Redesigning a minibinder for a nucleoside 2-deoxyribosyltransferase

The target is nucleoside 2-deoxyribosyltransferase from the Parcubacteria group.

Target sequence: MKIDNEKSGYVCGPLTELPKREQEKAKLFYSSIAGICKKILGVRAFVPHEHYDPIKNSDYTPWDVDRAERRQVCKRTSILLVAALAPSWGGGIEVEMANRSKIPIILLLQEKKLEKKKISRLLRGNPGVLYTIVYKNEKNALKQLINILKDWKKDCNLMEKMGSY

Starting binder: MTKKEKKKAALDVFQAAFMIYKKIKNVGLNGPEPSELKEELNELLSTLDFSHEEFRRLRKLLRKSKDRKQFKEAFKEFMEVLD

Co-folded model of the target and the binder:
């Protein structure tokens, strides 16, 4: 497995599933995750809401949406970053698409929700999960993510060196 | 298997083994049991036509590898065995 400059991270997180007043904060959190990917991996992570607006692009059929998201996750993603802020049908599909494509997954789990058993075991037990972040607040989550991405970058460098032998 | 085919298979094995090691190290109680992950590696190995001695050396090198440096050194050593 190696870092591919034509591929990026993908930020997987609910938006419309969240209460409206929480949505703007979530967008900022996803943007921060994507920015850290740019700093550490050299490429900004893909954030779906920055590229797709189902209201403004209402001529997209569900089939069109699936094919676009499937291409982005399966063909253009090097690592999936899951902010498990709320249950999401689309998020679950994206996680399993990444798993089947052998794309590693980082979970970002809110400590309080995890303690209250509000985060599905089906998500947390997905065999594609390579790292799990449990965080008290977003600043703490981002600090952990930086360290994890630096570690993963070293793994990618090893894979590349073995592949060039 | 040809020498070239054996070397390609060895690369696949070492990369798979390293990723299994990372999952064991990182995922803890929320992930697959280490024995289940090692069974996946053994299934991969069962598809390869290495000699008994090649398998013995490979398993020994993989068992000893506990970090990136050791995996890299083990891979180089095994590639020399296949030469």
């Amino acid at each position: 497995m190696k870092i591919d400059n034509e591929k990026s991270g993908y930020v997987c997180g609910p938006l419309t599933e969240l209460p409206k007043r929480e949505q703007e904060k979530a967008k900022l959190f996803y943007s921060s995750i994507a920015g850290i990917c740019k700093k550490i991996l050299g490429v900004r992570a893909f954030v779906p809401h920055e590229h797709y607006d189902p209201i403004k692009n209402s001529d997209y059929t569900p089939w069109d949406v699936d094919r676009a998201e499937r291409r982005q996750v399966c063909k253009r993603t090097s690592i999936l970053l899951v902010a498990a802020l709320a249950p999401s049908w689309g998020g679950g599909i994206e996680v399993e698409m990444a798993n089947r494509s052998k794309i590693p997954i980082i979970l970002l789990l809110q400590e309080k929700k995890l303690e209250k058993k509000k985060i599905s075991r089906l998500l947390r037990g997905n065999p594609g999960v390579l790292y799990t972040i449990v965080y008290k607040n977003e600043k703490n989550a981002l600090k952990q993510l930086i360290n994890i991405l630096k570690d993963w970058k070293k793994d990618c460098n090893l894979m590349e060196k073995m592949g060039s032998y | 298997m040809t020498k070239k085919e054996k070397k390609k298979a060895a690369l696949d094995v070492f990369q798979a083994a390293f990723m299994i090691y990372k999952k064991i190290k990182n995922v803890g109680l929320n992930g697959p049991e280490p024995s289940e992950l090692k069974e996946e590696l053994n299934e991969l190995l069962s598809t390869l036509d290495f000699s008994h001695e090649e398998f013995r050396r490979l398993r020994k090198l993989l068992r000893k590898s506990k970090d990136r440096k050791q995996f890299k050194e083990a891979f180089k050593e095994f590639m020399e065995v296949l030469d």

All structures and binding effects here are computational predictions, not experimental measurements.

1. Does F14Y/F75Y help, hurt or leave binding unchanged? The binder's Phe14, in helix 1, grazes target Met162, while its Phe75, in helix 4, packs against target Met162 and Tyr165. Result: It hurts predicted binding badly, so the starting design remains the running best. Both tyrosines pack on Met162, and Tyr75 hydrogen-bonds to its backbone. These contacts don't explain the loss.

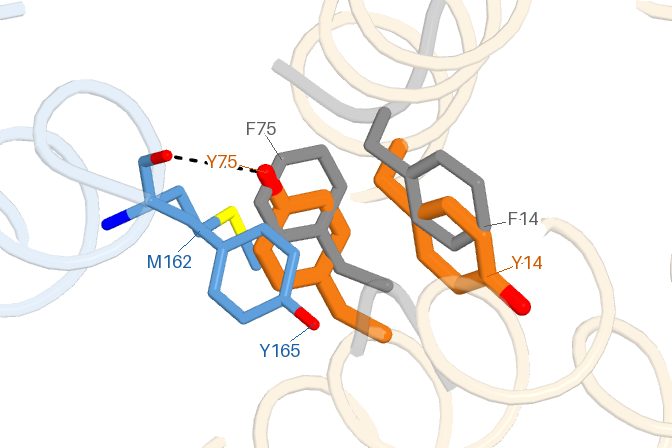
F14Y/F75Y beside target Met162 and Tyr165, with old side chains gray, new ones orange and target residues blue. Each close-up shows one of several predicted models, with close polar atoms joined by dashes; some don't hold up in repeat predictions, and the text doesn't count them.

2. Is Q15V/L29K/K76Y bad news for binding? Gln15 rests on target Met159, loop residue Leu29 has no steady partner, and Lys76 lies against target Tyr165. Result: No, predicted binding rises, and all three changes carry forward. Val15 only brushes the target and Lys29 stays free. Tyr76 keeps the Tyr165 contact and hydrogen-bonds to target Lys161's backbone. Shedding positive charge near that lysine may help, though no change is isolated.

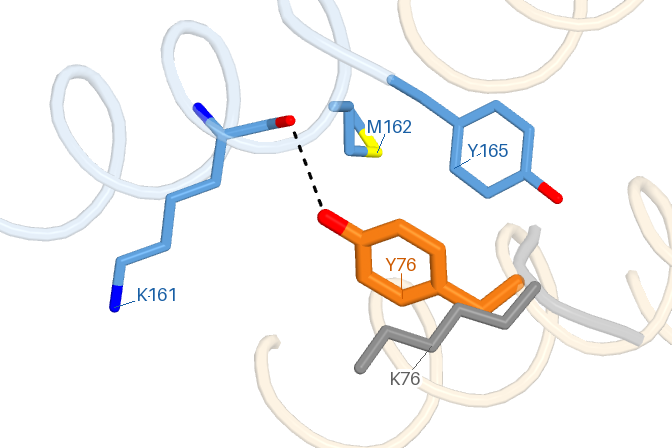
K76Y with target Lys161, Met162 and Tyr165.

3. Does R68K/F75S/D83S improve binding, or is it a liability? Arg68, in helix 4, forms salt bridges with target Asp151 and Asp155, hydrogen-bonds to Asp151's backbone, and packs on Lys154 and Leu158. Phe75 covers target Met162 and Tyr165, and Asp83 hydrogen-bonds to the latter. Result: It's a major predicted liability. The binder shifts, Lys68 and Ser83 have no stable contacts, and Ser75 loses Met162. Lysine keeps the charge but apparently cannot reproduce arginine's branched hydrogen bonding.

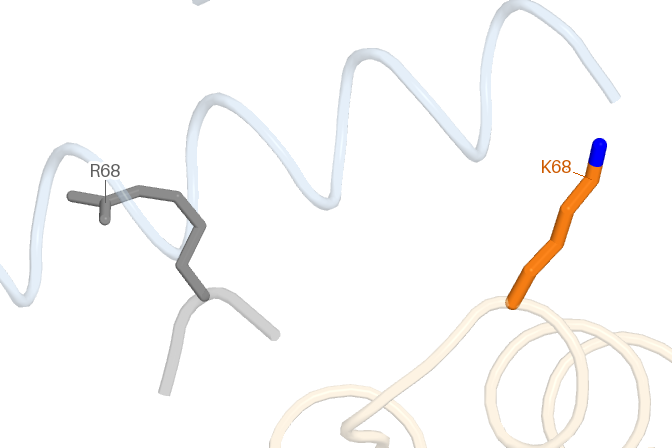
R68K, with the old binder laid onto the new pose.

4. How does M19L/R68N rate: helpful, harmful or neutral? Met19 touches target Leu130, and Arg68 bridges the target's aspartates. Result: Very harmful, by prediction. Leu19 makes only glancing contacts, and Asn68 retains just target Leu158. A short, neutral amide cannot form salt bridges, which is the likely problem.

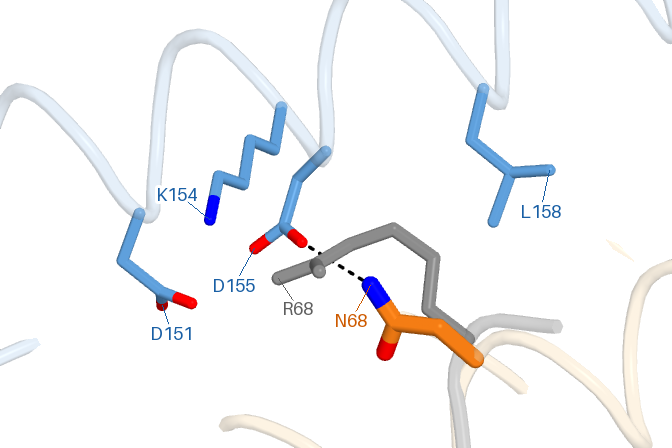
R68N with target Asp151, Lys154, Asp155 and Leu158.

5. Is K72L/Y76E bad news for binding? Lys72 packs on target Leu158, close to the like-charged Lys161. Tyr76 contacts that lysine's backbone and target Tyr165. Result: No, modelled binding improves, making this the running best. Leu72 packs on both Leu158 and Lys161, while Glu76 keeps Tyr165 but gives up the hydrogen bond. Replacing charge repulsion with nonpolar packing plausibly outweighs that loss.

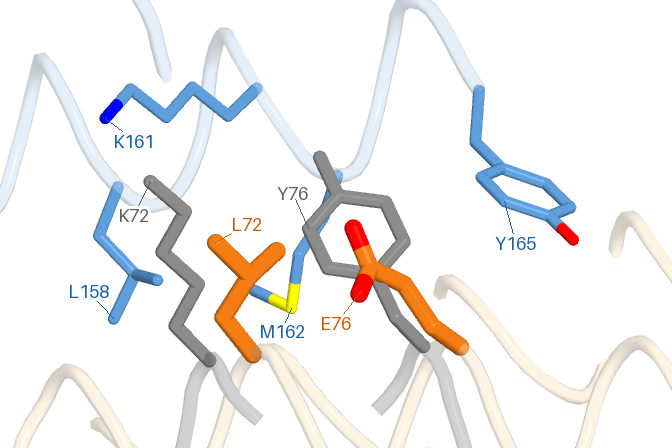
K72L/Y76E with target Leu158, Lys161, Met162 and Tyr165.

6. Is R68V/E76D/E80L an improvement or a liability? Arg68 holds the target's aspartates, Glu76 packs on target Tyr165, and Glu80 hydrogen-bonds to that tyrosine. Result: A serious liability in the model. Val68 keeps only target Leu158, the shorter Asp76 hardly reaches Tyr165, and Leu80 disengages. Weakened contacts at both ends of helix 4 may share the blame.

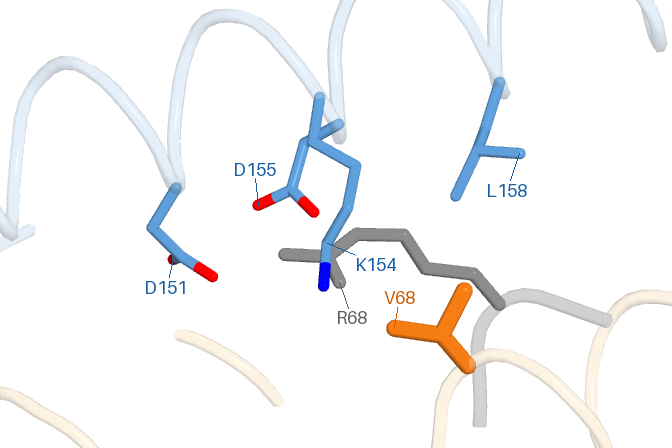
R68V with target Asp151, Lys154, Asp155 and Leu158.

7. Does L11P/L72Q help, hurt or do neither? Leu11 sits on target Met162 and Gly163, and Leu72 on target Leu158 and Lys161. Result: It hurts predicted binding. Pro11 loses Met162 and Gln72 loses Lys161. Proline may also disturb helix 1, while polar glutamine probably suits its patch less well than leucine.

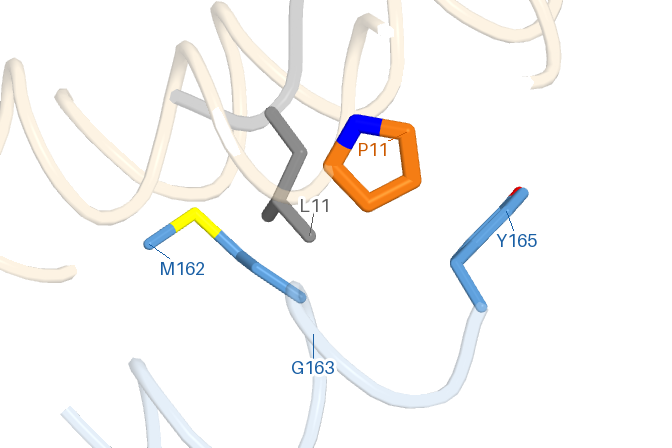
L11P with target Met162, Gly163 and Tyr165.

8. Does F18I/R68A spell trouble for binding? Phe18 and Arg68 both meet target Asp155 and Leu158, from helices 1 and 4 respectively. Result: Yes, computed binding suffers heavily. Ile18 contacts target Met162 instead, and Ala68 scarcely reaches the surface. The variant probably pays for both lost salt bridges and lost aromatic packing.

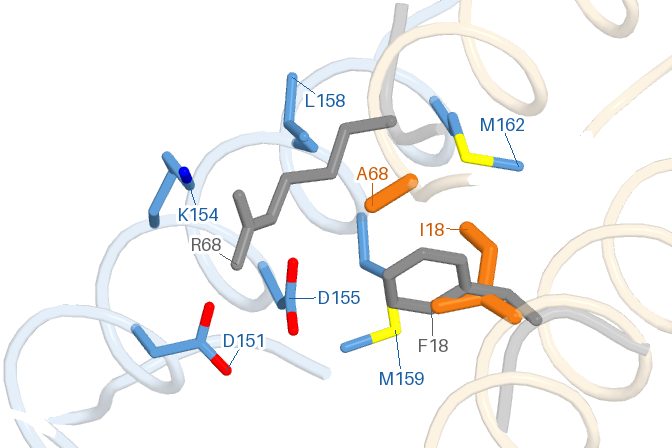
F18I/R68A with target Asp151, Asp155, Leu158 and Met162.

9. Does E36S/H52K improve binding or weaken it? Neither Glu36 in helix 2 nor His52 in helix 3 steadily touches the target. Result: Neither; predicted binding is about the same, and the running best stays. The replacements also make no lasting contact, which likely explains the indifference.

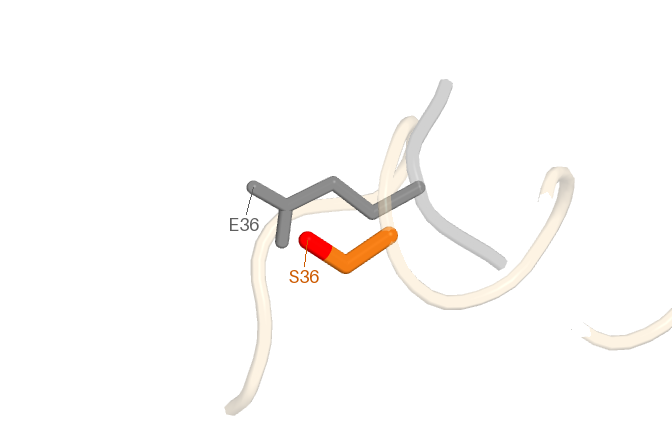
E36S, with no target residue close enough to draw.

10. Is L72S/E76R helpful, harmful or neutral? Leu72 packs on target Leu158 and Lys161, and Glu76 on target Tyr165. Result: Harmful, the prediction says. Ser72 only skims Leu158, and Arg76 leaves Tyr165 and sits near Lys161. Reduced packing and renewed charge repulsion are both plausible causes.

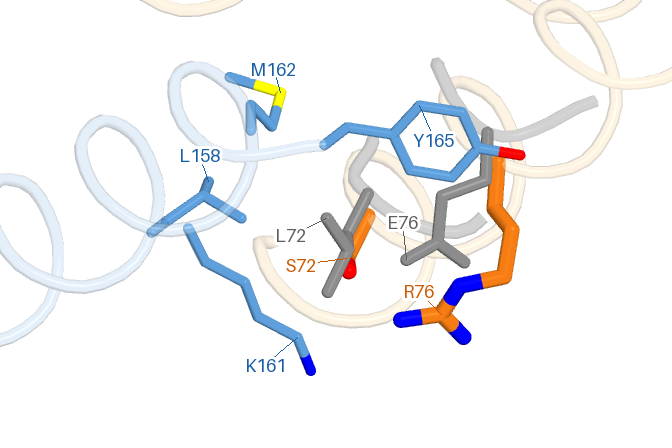
L72S/E76R with target Leu158, Lys161, Met162 and Tyr165.

11. Is K22R/R68N bad news for binding? Lys22, in helix 1, joins Arg68 in salt bridges to target Asp151 and Asp155. Result: Yes, predicted binding falls sharply. Arg22 preserves the lysine's contacts, while Asn68 manages a hydrogen bond to Asp155 and packing on target Leu158. That points toward the missing charge at 68, though K22R is never tested alone.

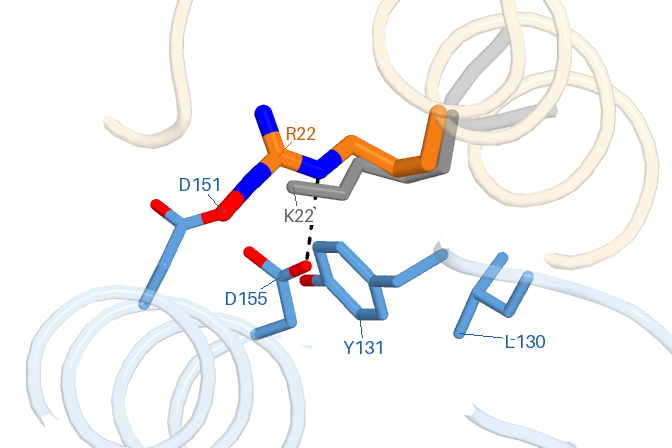
K22R with target Leu130, Tyr131, Asp151 and Asp155.

12. Does Y21L/K23Y improve binding, or is it a liability? In helix 1, Tyr21 has no steady target contact, while Lys23 hydrogen-bonds to target Pro127's backbone and touches Leu130. Result: It improves predicted binding, and both changes join the running best. Leu21 stays off the interface. Tyr23 spreads over target Pro104, Gly128, Val129 and Leu130, and hydrogen-bonds to Gly128's backbone. A ring with a polar tip seems well suited to these largely nonpolar loops. Binder Glu36 now reaches target Asn99 too.

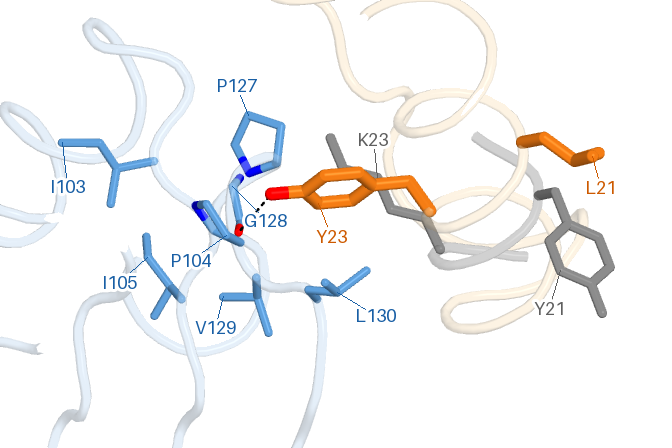
Y21L/K23Y with target Pro104 and Pro127 through Leu130.

13. Does K22A/L37M help, hurt or make no difference? Lys22 pairs with the target's aspartates, hydrogen-bonds to its Tyr131 and packs on its Leu130. Leu37 leans on target Lys102. Result: It hurts greatly in the model. Ala22 loses the polar bonds, Met37 disengages, and binder Tyr23 slips off target Pro104 and Gly128. Lys22 may therefore both supply charge and steady its neighbor.

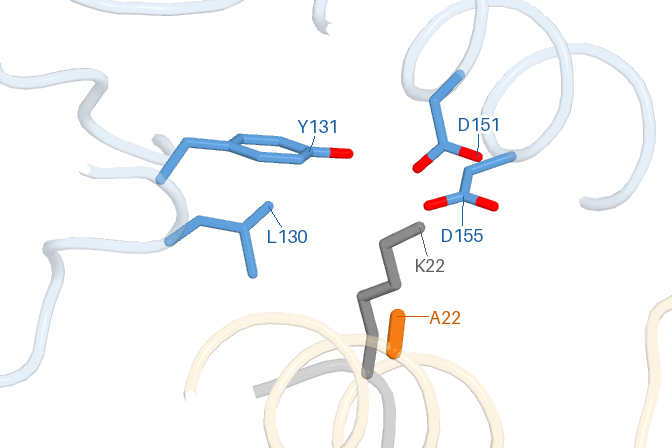
K22A with target Leu130, Tyr131, Asp151 and Asp155.

14. Does P32Y/F71N/E76R spell trouble for binding? Loop residue Pro32 rests on target Pro127, Phe71 grazes target Leu158, and Glu76 meets target Tyr165. Result: Yes, predicted binding drops steeply. Tyr32 trades its packing for a hydrogen bond to target Asn126's backbone, Asn71 remains marginal, and Arg76 keeps Tyr165. Losing a rigid proline and a bulky phenylalanine might unsettle the binder's fold.

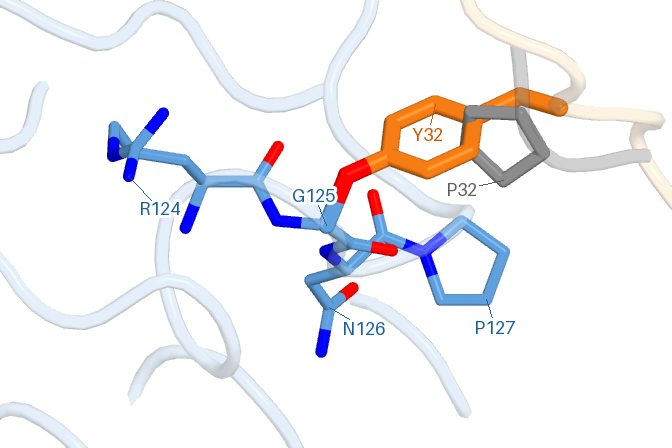
P32Y with target Arg124 through Pro127.

15. Is Y23W/E40K an improvement or a liability? Tyr23 lies across the target's loops, and Glu40 touches target Lys102. Result: A large predicted liability. Trp23 only brushes the loops and loses the hydrogen bond to target Gly128, while Lys40 makes no stable contact. Tryptophan may be too bulky, and Lys102 may repel the new lysine.

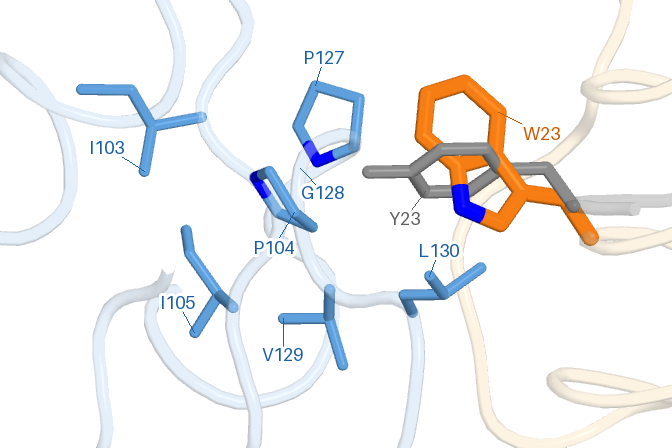
Y23W with target Pro104 and Pro127 through Leu130.

16. How does R68L/E76K rate: helpful, harmful or neutral? Arg68 bridges target Asp151 and Asp155, and Glu76 packs on target Tyr165. Result: Very harmful to modelled binding. No reliable binding arrangement emerges, so new contacts cannot be read. Leucine's inability to pair with aspartates is one plausible cause.

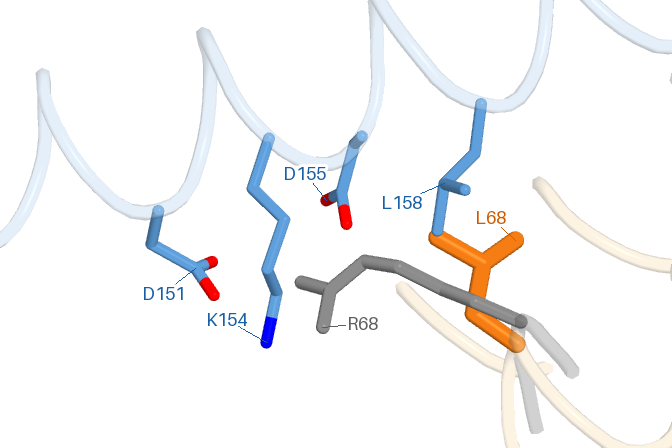
R68L with target Asp151, Lys154, Asp155 and Leu158.

17. Is R68N/M79Y bad news for binding? Arg68 engages the target's aspartates, and Met79 packs on target Tyr165. Result: Yes, predicted binding suffers badly. Tyr79 keeps its packing and adds a hydrogen bond to Tyr165's backbone, but Asn68 holds only target Leu158. The added bond apparently cannot make up for the salt bridges.

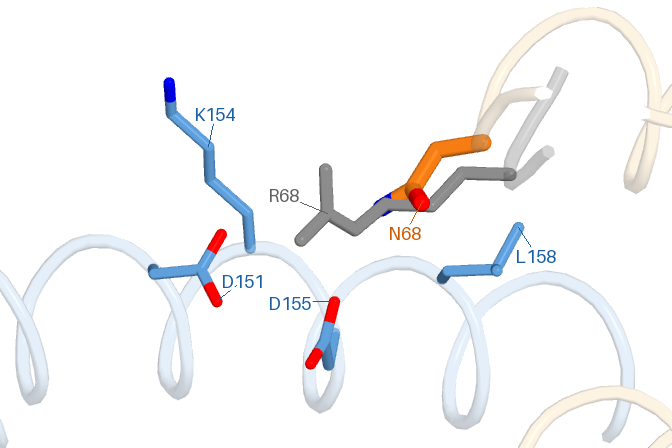
R68N with target Asp151, Lys154, Asp155 and Leu158.

18. Does F14H/E40Q improve binding, or is it a liability? Phe14 lightly touches target Met162, and Glu40 sits against target Lys102. Result: It's a severe predicted liability, with no dependable placement of the binder. Those modest contacts don't explain it, although both tested replacements of Phe14 add polarity, hinting at a structural role.

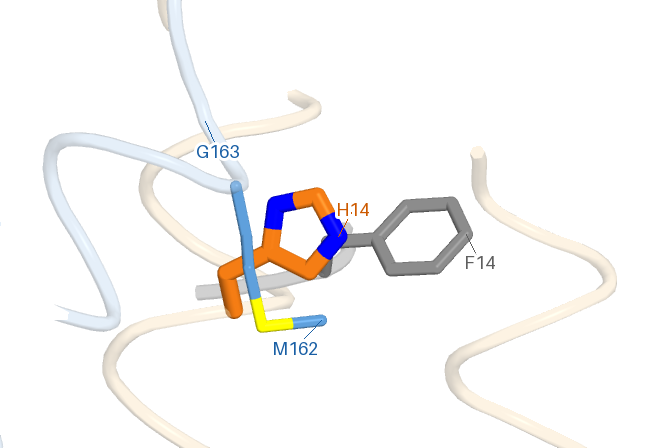
F14H with target Met162 and Gly163.

The overall best is variant 12, which carries Q15V/Y21L/K23Y/L29K/K72L/K76E. It is predicted to bind far better than the starting design, with a confidently modelled interface.

Final binder: MTKKEKKKAALDVFVAAFMILKYIKNVGKNGPEPSELKEELNELLSTLDFSHEEFRRLRKLLRKSKDRKQFLEAFEEFMEVLD

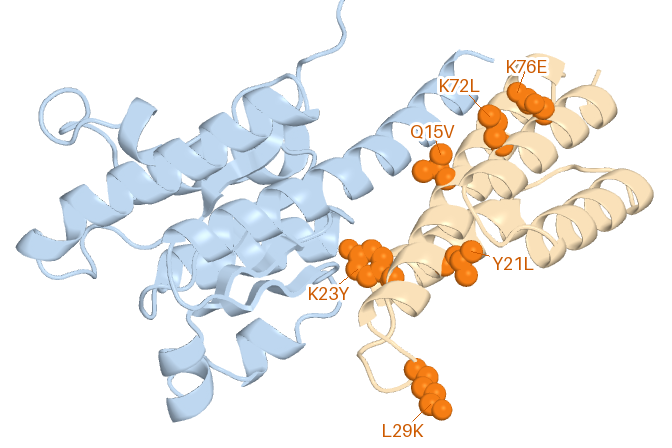
The final complex, with the target pale blue, the binder pale orange and side chains that differ from the start as orange spheres.

Every variant combines changes, so lessons about single positions remain inferences. The predictions most consistently favor binder Arg68, alongside Lys22, facing target Asp151 and Asp155. Every variant that replaces Arg68 fares far worse, even with lysine.

Along the target helix bearing Leu158, Met159 and Met162, they favor nonpolar packing from binder Leu11, Val15, Phe18, Met19, Leu72 and Phe75, with Glu76 and Met79 against target Tyr165. Binder Tyr23 suits the target loops around Pro104 and Gly128, while Pro32 meets target Pro127, and Leu37 and Glu40 meet target Lys102.

The predictions argue against positive charge near target Lys161 or Lys102, small or polar side chains at binder position 72, tryptophan at 23, proline at 11 and more polar rings at 14. They give no reason to trade the salt bridges for an extra hydrogen bond elsewhere.